Reshaping a nanobody against a Chitinophaga cyclophilin-like domain-containing protein

The starting design is a nanobody with this sequence: EVQLVESGGGLVQAGGSLRLSCVASGITIRDDPLAWYRQPPGNERDWVATIFNGETYYADSVKGRFTVSRDNAKNTLYLQMNSLEPEDTATYYCWDLDHSIWGQGTLVTVSS

Its target, a cyclophilin-like domain-containing protein from Chitinophaga, is shown as: MSTVTIIAGIPCKPFDRQKAESGAPVISRNALRLVDFYFFNTHDDQPLYGQLQGDYCPRRYTETGKYFTDGSDSEYDLFIMPTTTTMYCSVYLEDGRFITGNTLYETREQAESDLVDGSWVGEVKFNI

Folding the sequences together gives this model.
Amino acid sequence: MSTVTIIAGIPCKPFDRQKAESGAPVISRNALRLVDFYFFNTHDDQPLYGQLQGDYCPRRYTETGKYFTDGSDSEYDLFIMPTTTTMYCSVYLEDGRFITGNTLYETREQAESDLVDGSWVGEVKFNI
Amino acid sequence: EVQLVESGGGLVQAGGSLRLSCVASGITIRDDPLAWYRQPPGNERDWVATIFNGETYYADSVKGRFTVSRDNAKNTLYLQMNSLEPEDTATYYCWDLDHSIWGQGTLVTVSS
């Protein structure tokens, strides 16, 4: 079951280092955007340095984006906002119906390499 | 200069309607998460509605009465407020979550 936290009405998921480093938008519980961050490669219980919009200097966080190390909730805790991503598939017409291939590709070029005669690349958008 | 400017507030009787506008300049708000907040007299600012990723979200107190929308061609966020109640009296602010900027606010007064 995915845990969701509502921030300014937006259903946000727990902070995730990989998603944040891949460019996913990050927001605090008090609805401030994370504008920059850095992870120290140490055995520190607060290895994440994150700067919220309006901060003069970074705040320190656990690897899971929590401001307090004891697990208590803070208004500064970090969350992943929803993103829309586009994937690609082959599409063709058969008897007046649109038919899609079973493979979703991350790039248009990948889908184009898998086309057959009479087909083209379609886009599929996901909220993740 | 980057700014958000709210308008459309005023005095209205309970049961009435108003449409608020928030015009952005110096930035493009096309894909930004945008929100309306309100600050009743003497109280803290409360979240009202948000539009993001083609979805709209509403505080329980305004669901079914308020509608948030955006017109990207005009770089404008709207709040349609119907069936207004005296407790809706507040200064209404728009907020662009990506740029972390507020408008100056527009006052809505709902008389009984």
């Amino acid at each position: 079951m995915s845990t969701v936290t509502i921030i300014a009405g937006i259903p946000c998921k727990p902070f995730d280092r990989q998603k944040a480093e891949s460019g996913a938008p990050v927001i605090s519980r008090n609805a401030l955007r994370l504008v920059d961050f850095y992870f120290f490669n140490t055995h520190d219980d607060q290895p994440l340095y994150g700067q919220l919009q309006g901060d003069y200097c970074p705040r320190r966080y656990t690897e899971t984006g929590k401001y307090f190390t004891d697990g208590s909730d803070s208004e500064y805790d970090l969350f992943i906002m929803p993103t829309t991503t586009t994937m690609y598939c082959s599409v063709y017409l058969e008897d007046g119906r649109f038919i899609t291939g079973n493979t979703l590709y991350e790039t248009r070029e990948q889908a184009e390499s898998d086309l057959v005669d009479g087909s083209w690349v379609g886009e599929v958008k996901f909220n993740i | 200069e980057v700014q958000l400017v709210e308008s459309g507030g005023g005095l209205v009787q309970a049961g009435g309607s108003l449409r608020l506008s928030c015009v952005a300049s110096g930035i493009t708000i096309r894909d930004d998460p945008l929100a309306w907040y309100r600050q009743p007299p003497g109280n803290e600012r409360d979240w009202v509605a948000t539009i993001f990723n083609g979805e709209t979200y509403y505080a329980d107190s305004v669901k079914g009465r308020f509608t948030v929308s955006r017109d990207n061609a005009k770089n404008t966020l709207y709040l349609q407020m119907n069936s207004l109640e005296p407790e809706d009296t507040a200064t209404y602010y728009c907020w662009d979550l990506d740029h972390s900027i507020w408008g100056q606010g527009t006052l809505v007064t709902v008389s009984s």

Numbering runs sequentially along each chain, without an antibody scheme. The binder's framework W47 and CDR2 residues T50, F52 and Y57 cover the target's A8 to P11 stretch, and F52 also reaches M81 and P82. In CDR1, P33 rests on target M81. In CDR3, D98 forms a salt bridge with target R33, and S100 lies against target Q53.

All structures and binding changes here come from a prediction model, and none is measured. Each round makes swaps in the parent sequence, the best design so far.

Q: Does Y57R/D98N weaken the predicted interaction?

A: Yes, it weakens it. In the parent sequence, binder Y57 covers target G9 and P11, and D98 pairs with target R33. The variant cannot be placed reliably, and losing either the ring or the negative charge could be responsible.

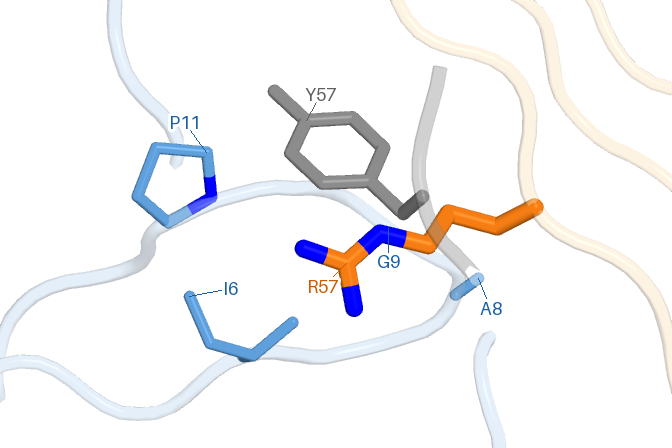
Y57R beside target A8, G9 and P11, with the old side chain gray, the new one orange and target residues blue. Throughout, dashed lines are the polar contacts of just the one model drawn; some don't hold up in repeat predictions, and the text doesn't count them.

Q: How does S100G look for binding?

A: Promising: predicted binding improves, and the swap is kept. Serine lies against target Q53, whereas glycine only grazes it. Reduced contact does not explain a gain, though glycine's backbone freedom may help CDR3 settle.

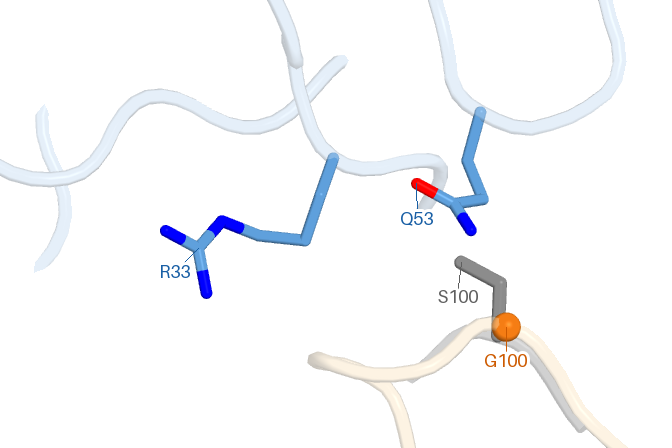
S100G near target R33 and Q53.

Q: Is W95L/H99V/G100L worse at binding than the parent sequence?

A: Yes, it is predicted to be worse. Binder L100 meets target L32 and Q53, V99 makes a backbone hydrogen bond to Q53, and L97 reaches A8. But L95 loses the tryptophan's hold on target A31 and L32, which may outweigh those additions.

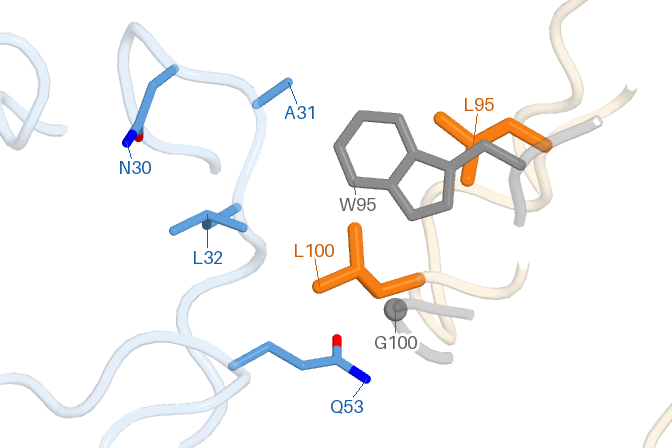
G100L and W95L near target A31, L32 and Q53.

Q: Does E55N make the nanobody a weaker binder?

A: No, computed binding is about the same, and the parent sequence stays. Both side chains merely brush target N127, so the charge probably matters little here.

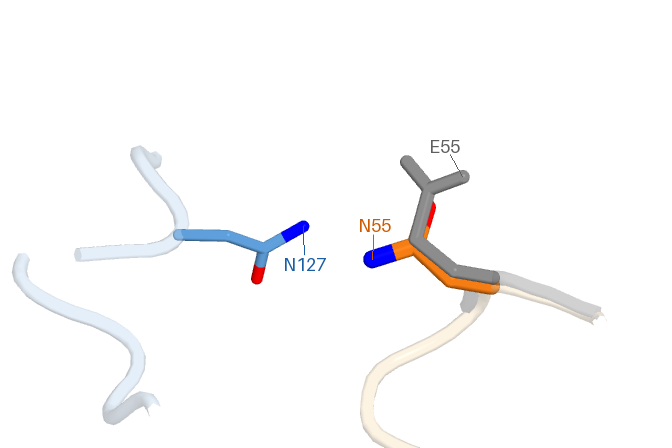
E55N beside target N127.

Q: Does P33I/N53L weaken the modelled interaction?

A: Yes, and no dependable arrangement emerges. Binder P33 normally touches target M81, and N53 hydrogen bonds to T84. Leucine's side chain cannot make that bond, although the bulkier isoleucine may share the blame.

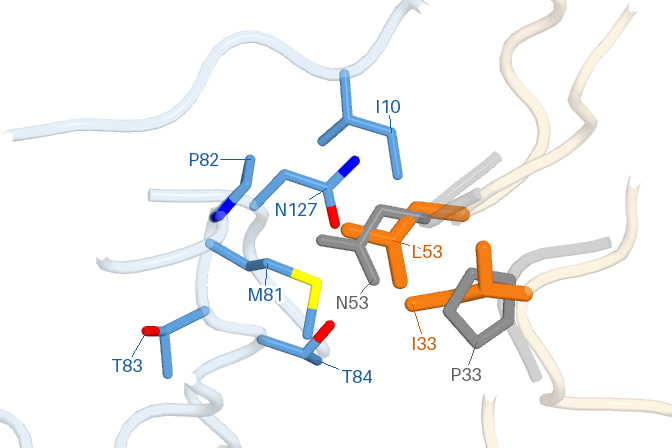
N53L and P33I near target M81, P82 and T84.

Q: What is the binding outlook for F52W/N53D?

A: Good: predicted binding improves, and both swaps carry forward. Binder W52 keeps the phenylalanine's contacts with target I10, M81 and P82, extends to P25 and hydrogen bonds to the P82 backbone, as its ring NH allows. D53 retains the bond to target T84, adds one to its backbone and leans on T83. Y57 also reaches target I10. Either swap, or both, may drive the gain.

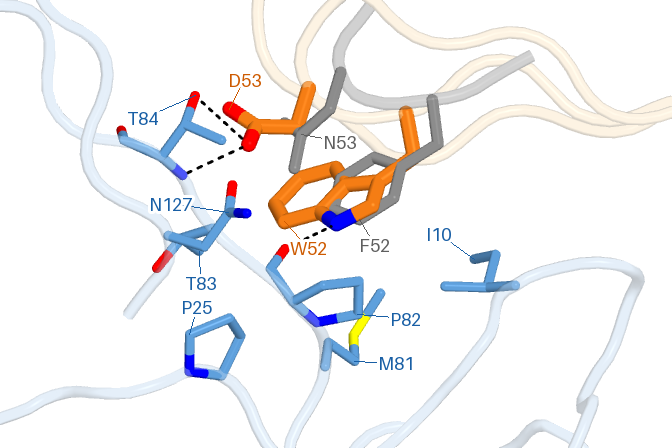
F52W and N53D among target I10, P25, M81, P82, T83 and T84.

Q: Is Y57E/D98E/G100Q a poorer binder than the parent sequence?

A: Yes, the model finds it poorer. Binder E98 preserves the salt bridge to target R33, and Q100 bonds to the A31 backbone. However, E57 keeps only G9 of the tyrosine's G9, I10 and P11 patch. W52 shifts from P25 and M81 toward P11, and W47 loses its bond to A8. The new polar contacts apparently do not repay that disruption.

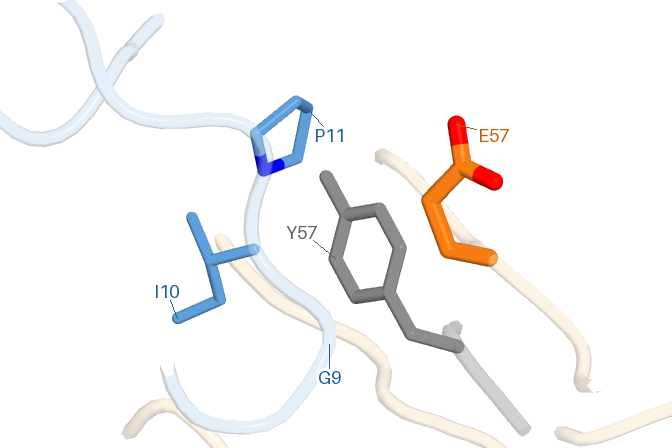
Y57E beside target G9, I10 and P11.

Q: Does Y57G make this a weaker binder?

A: Yes, far weaker by prediction, with no trustworthy placement. This lone swap removes the ring covering target G9, I10 and P11, suggesting that the ring is an anchor, though glycine could also loosen CDR2.

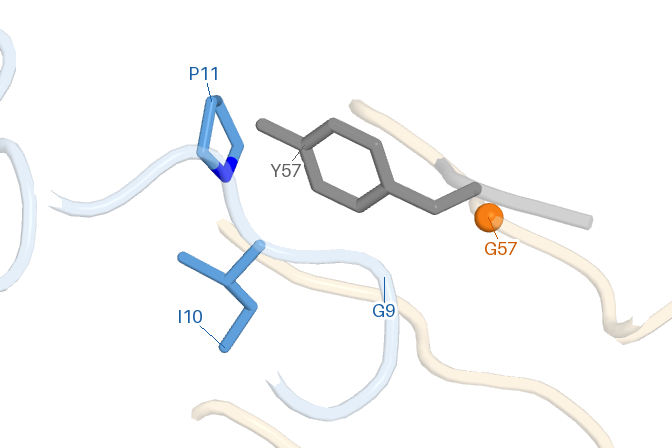
Y57G beside target G9, I10 and P11.

Q: Does D53S/L97Y weaken the computed interaction?

A: Yes, greatly. Binder S53 still hydrogen bonds with target T84 but loses T83. L97 lightly touches target A8, I10, I27, A31 and R33, whereas tyrosine presses on I27 and A31, and binder W95 loses A31. The ring may crowd this hollow, but its effect is not isolated.

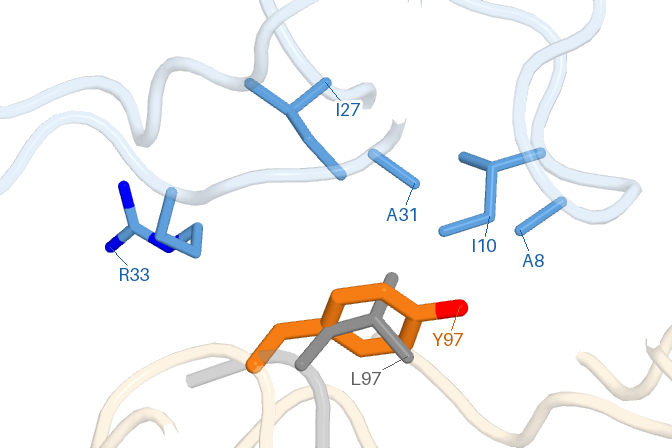
L97Y among target A8, I10, I27, A31 and R33.

Q: How does Y57N/L97R look for binding?

A: Very poor; predicted binding deteriorates sharply, and the model cannot settle on a complex. Asparagine removes the ring over target G9 to P11, while arginine brings positive charge to a mostly nonpolar hollow beside target R33. Either could hurt.

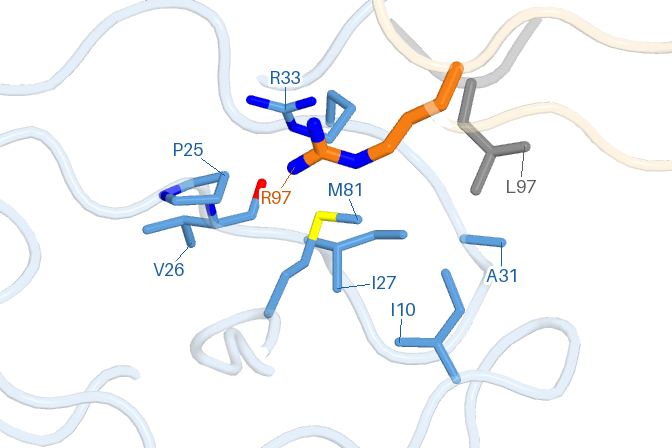
L97R, overlaid on the parent sequence's pose, near target I10, I27, A31 and R33.

Q: Is P33A/E55N/L97I worse at binding than the parent sequence?

A: No, it is predicted to be better, and it becomes the parent sequence. Binder A33 skims target I10 and M81, where proline rested on M81. N55 comes just within reach of T84, and I97 keeps most of leucine's light contacts. These faint changes do not explain the gain. E55N was neutral earlier, which tentatively points to the other swaps.

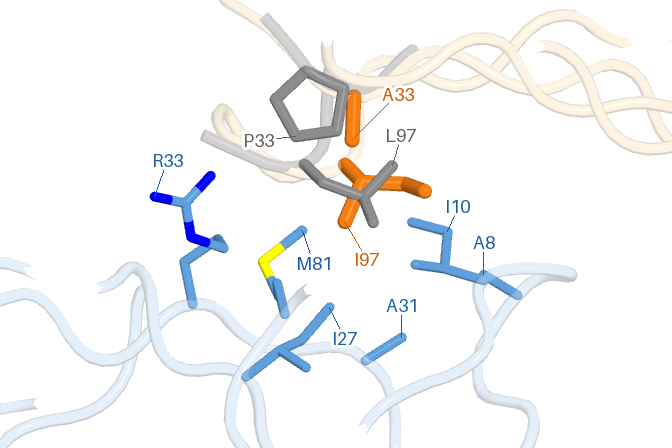
L97I and P33A near target I10, I27, A31 and M81.

Q: Does D53Y/D98Q leave the nanobody a weaker binder?

A: Yes, much weaker in the model, which finds no convincing fit. Tyrosine replaces the compact aspartate bonded to target T84, and neutral glutamine cannot form a salt bridge with target R33. Both losses plausibly contribute.

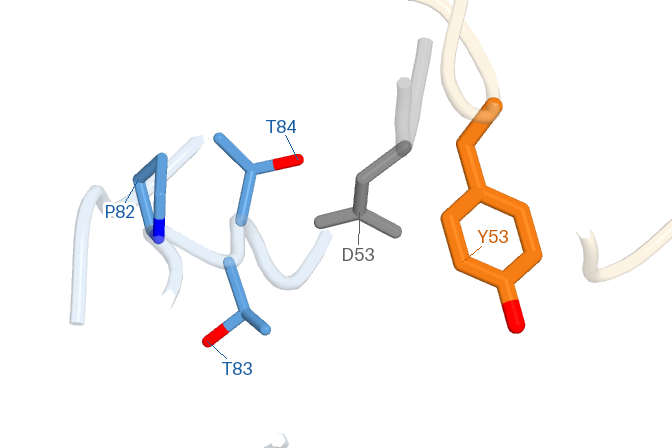
D53Y, overlaid on the parent sequence's pose, near target P82, T83 and T84.

Q: Does D53V/Y57S/I97V weaken the predicted interaction?

A: Yes, severely. Binder V53 touches target T84 and N127 without aspartate's hydrogen bonds. S57 bonds to the G9 backbone but gives up P11, and V97 moves to I10 and M81. W52 loses target P25, M81 and its bond to P82, suggesting that the whole interface slips.

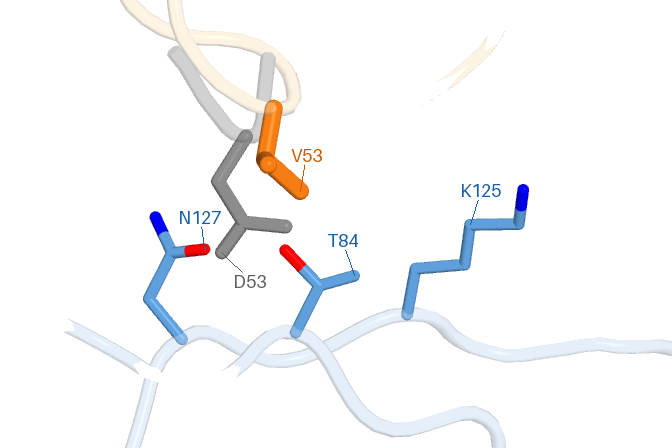
D53V near target T84, K125 and N127, with the old binder overlaid on the new pose.

Q: What does W52L mean for binding?

A: A steep predicted decline. Leucine still meets target I10 and P82, but loses P25, M81 and the P82 hydrogen bond. Binder D53 also loses target T83 and the T84 backbone, so tryptophan seems to position its neighbour as well.

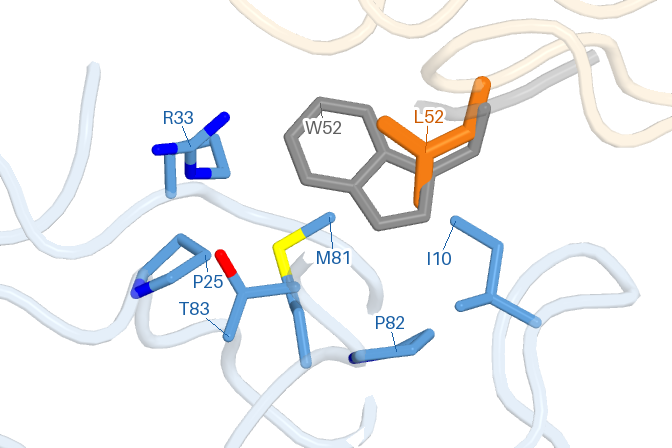
W52L among target I10, P25, M81 and P82.

Q: Is W52Y/I97Y/D98R worse at binding than the parent sequence?

A: Yes, it is computed to be far worse. Binder Y52 keeps most of tryptophan's contacts but misses target P25. Y97 bonds to the V26 backbone and meets I27, R33 and M81. R98 trades the R33 salt bridge for a backbone hydrogen bond. Like charges side by side are a plausible cause, though not an isolated one.

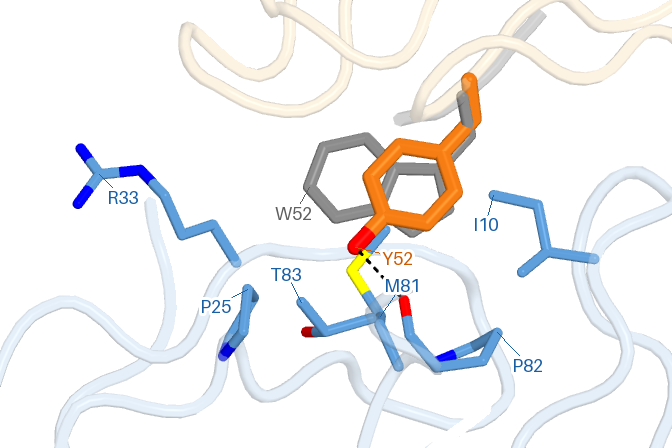
W52Y among target I10, P25, M81 and P82.

Q: Does W52F/D53N/G100S make this a weaker binder?

A: Yes, predicted binding is weaker with these starting residues restored. Binder F52 loses target P25 and the P82 hydrogen bond. N53 bonds to P82 and T84 but leaves T83, and S100 only brushes L32 and Q53. The decline agrees with the earlier gains at these positions.

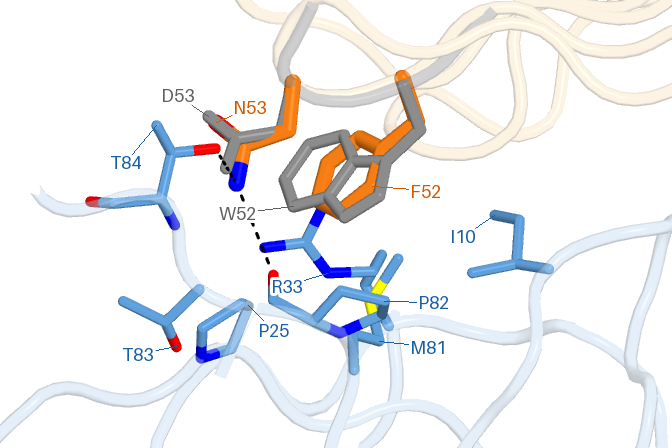
W52F and D53N near target P25, P82, T83 and T84.

Q: Does I97E weaken the modelled interaction?

A: Yes, drastically, leaving no reliable binding geometry. Isoleucine sits lightly against target A8, I27, A31 and R33. Although R33 offers an opposite charge, burying a carboxylate among the nonpolar residues probably costs too much.

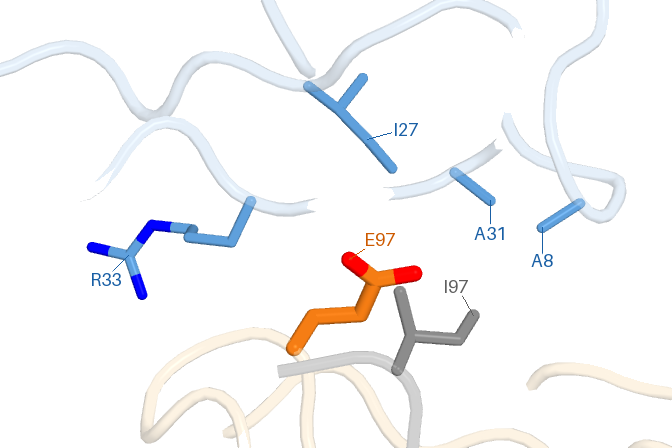
I97E among target A8, I27, A31 and R33.

The best design overall carries P33A/F52W/N53D/E55N/L97I/S100G. It is predicted to bind far better than the start, with moderate confidence in its interface.

Its sequence is: EVQLVESGGGLVQAGGSLRLSCVASGITIRDDALAWYRQPPGNERDWVATIWDGNTYYADSVKGRFTVSRDNAKNTLYLQMNSLEPEDTATYYCWDIDHGIWGQGTLVTVSS

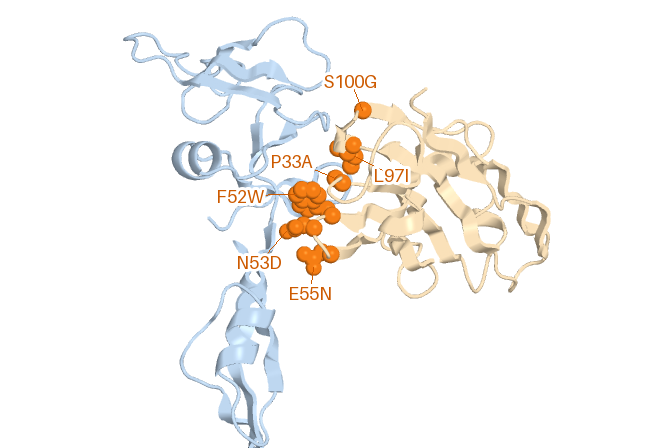
The final complex, with the target pale blue, the binder pale orange and side chains that differ from the start as orange spheres.

The predictions favor a binder anchored by CDR2 aromatics: tryptophan at 52, spanning target I10, P25, M81 and P82, and tyrosine at 57, over G9 and P11. Beside them they favor aspartate at 53, hydrogen bonded to target T84. Binder W47 and T50 hold the A8 to I10 stretch throughout the best designs, though neither is varied.

In CDR3, the favored design has an acid at 98 facing target R33, tryptophan at 95 on A31, a medium-sized aliphatic residue at 97 and glycine at 100. Alanine suits binder position 33 as part of a combined change, and 55 appears tolerant. The predictions argue most directly against shrinking 52 or 57 and placing a charge at 97. Less certainly, since these come with other swaps, they disfavor a ring at 97, a hydrophobic residue at 53 and removing the acid at 98.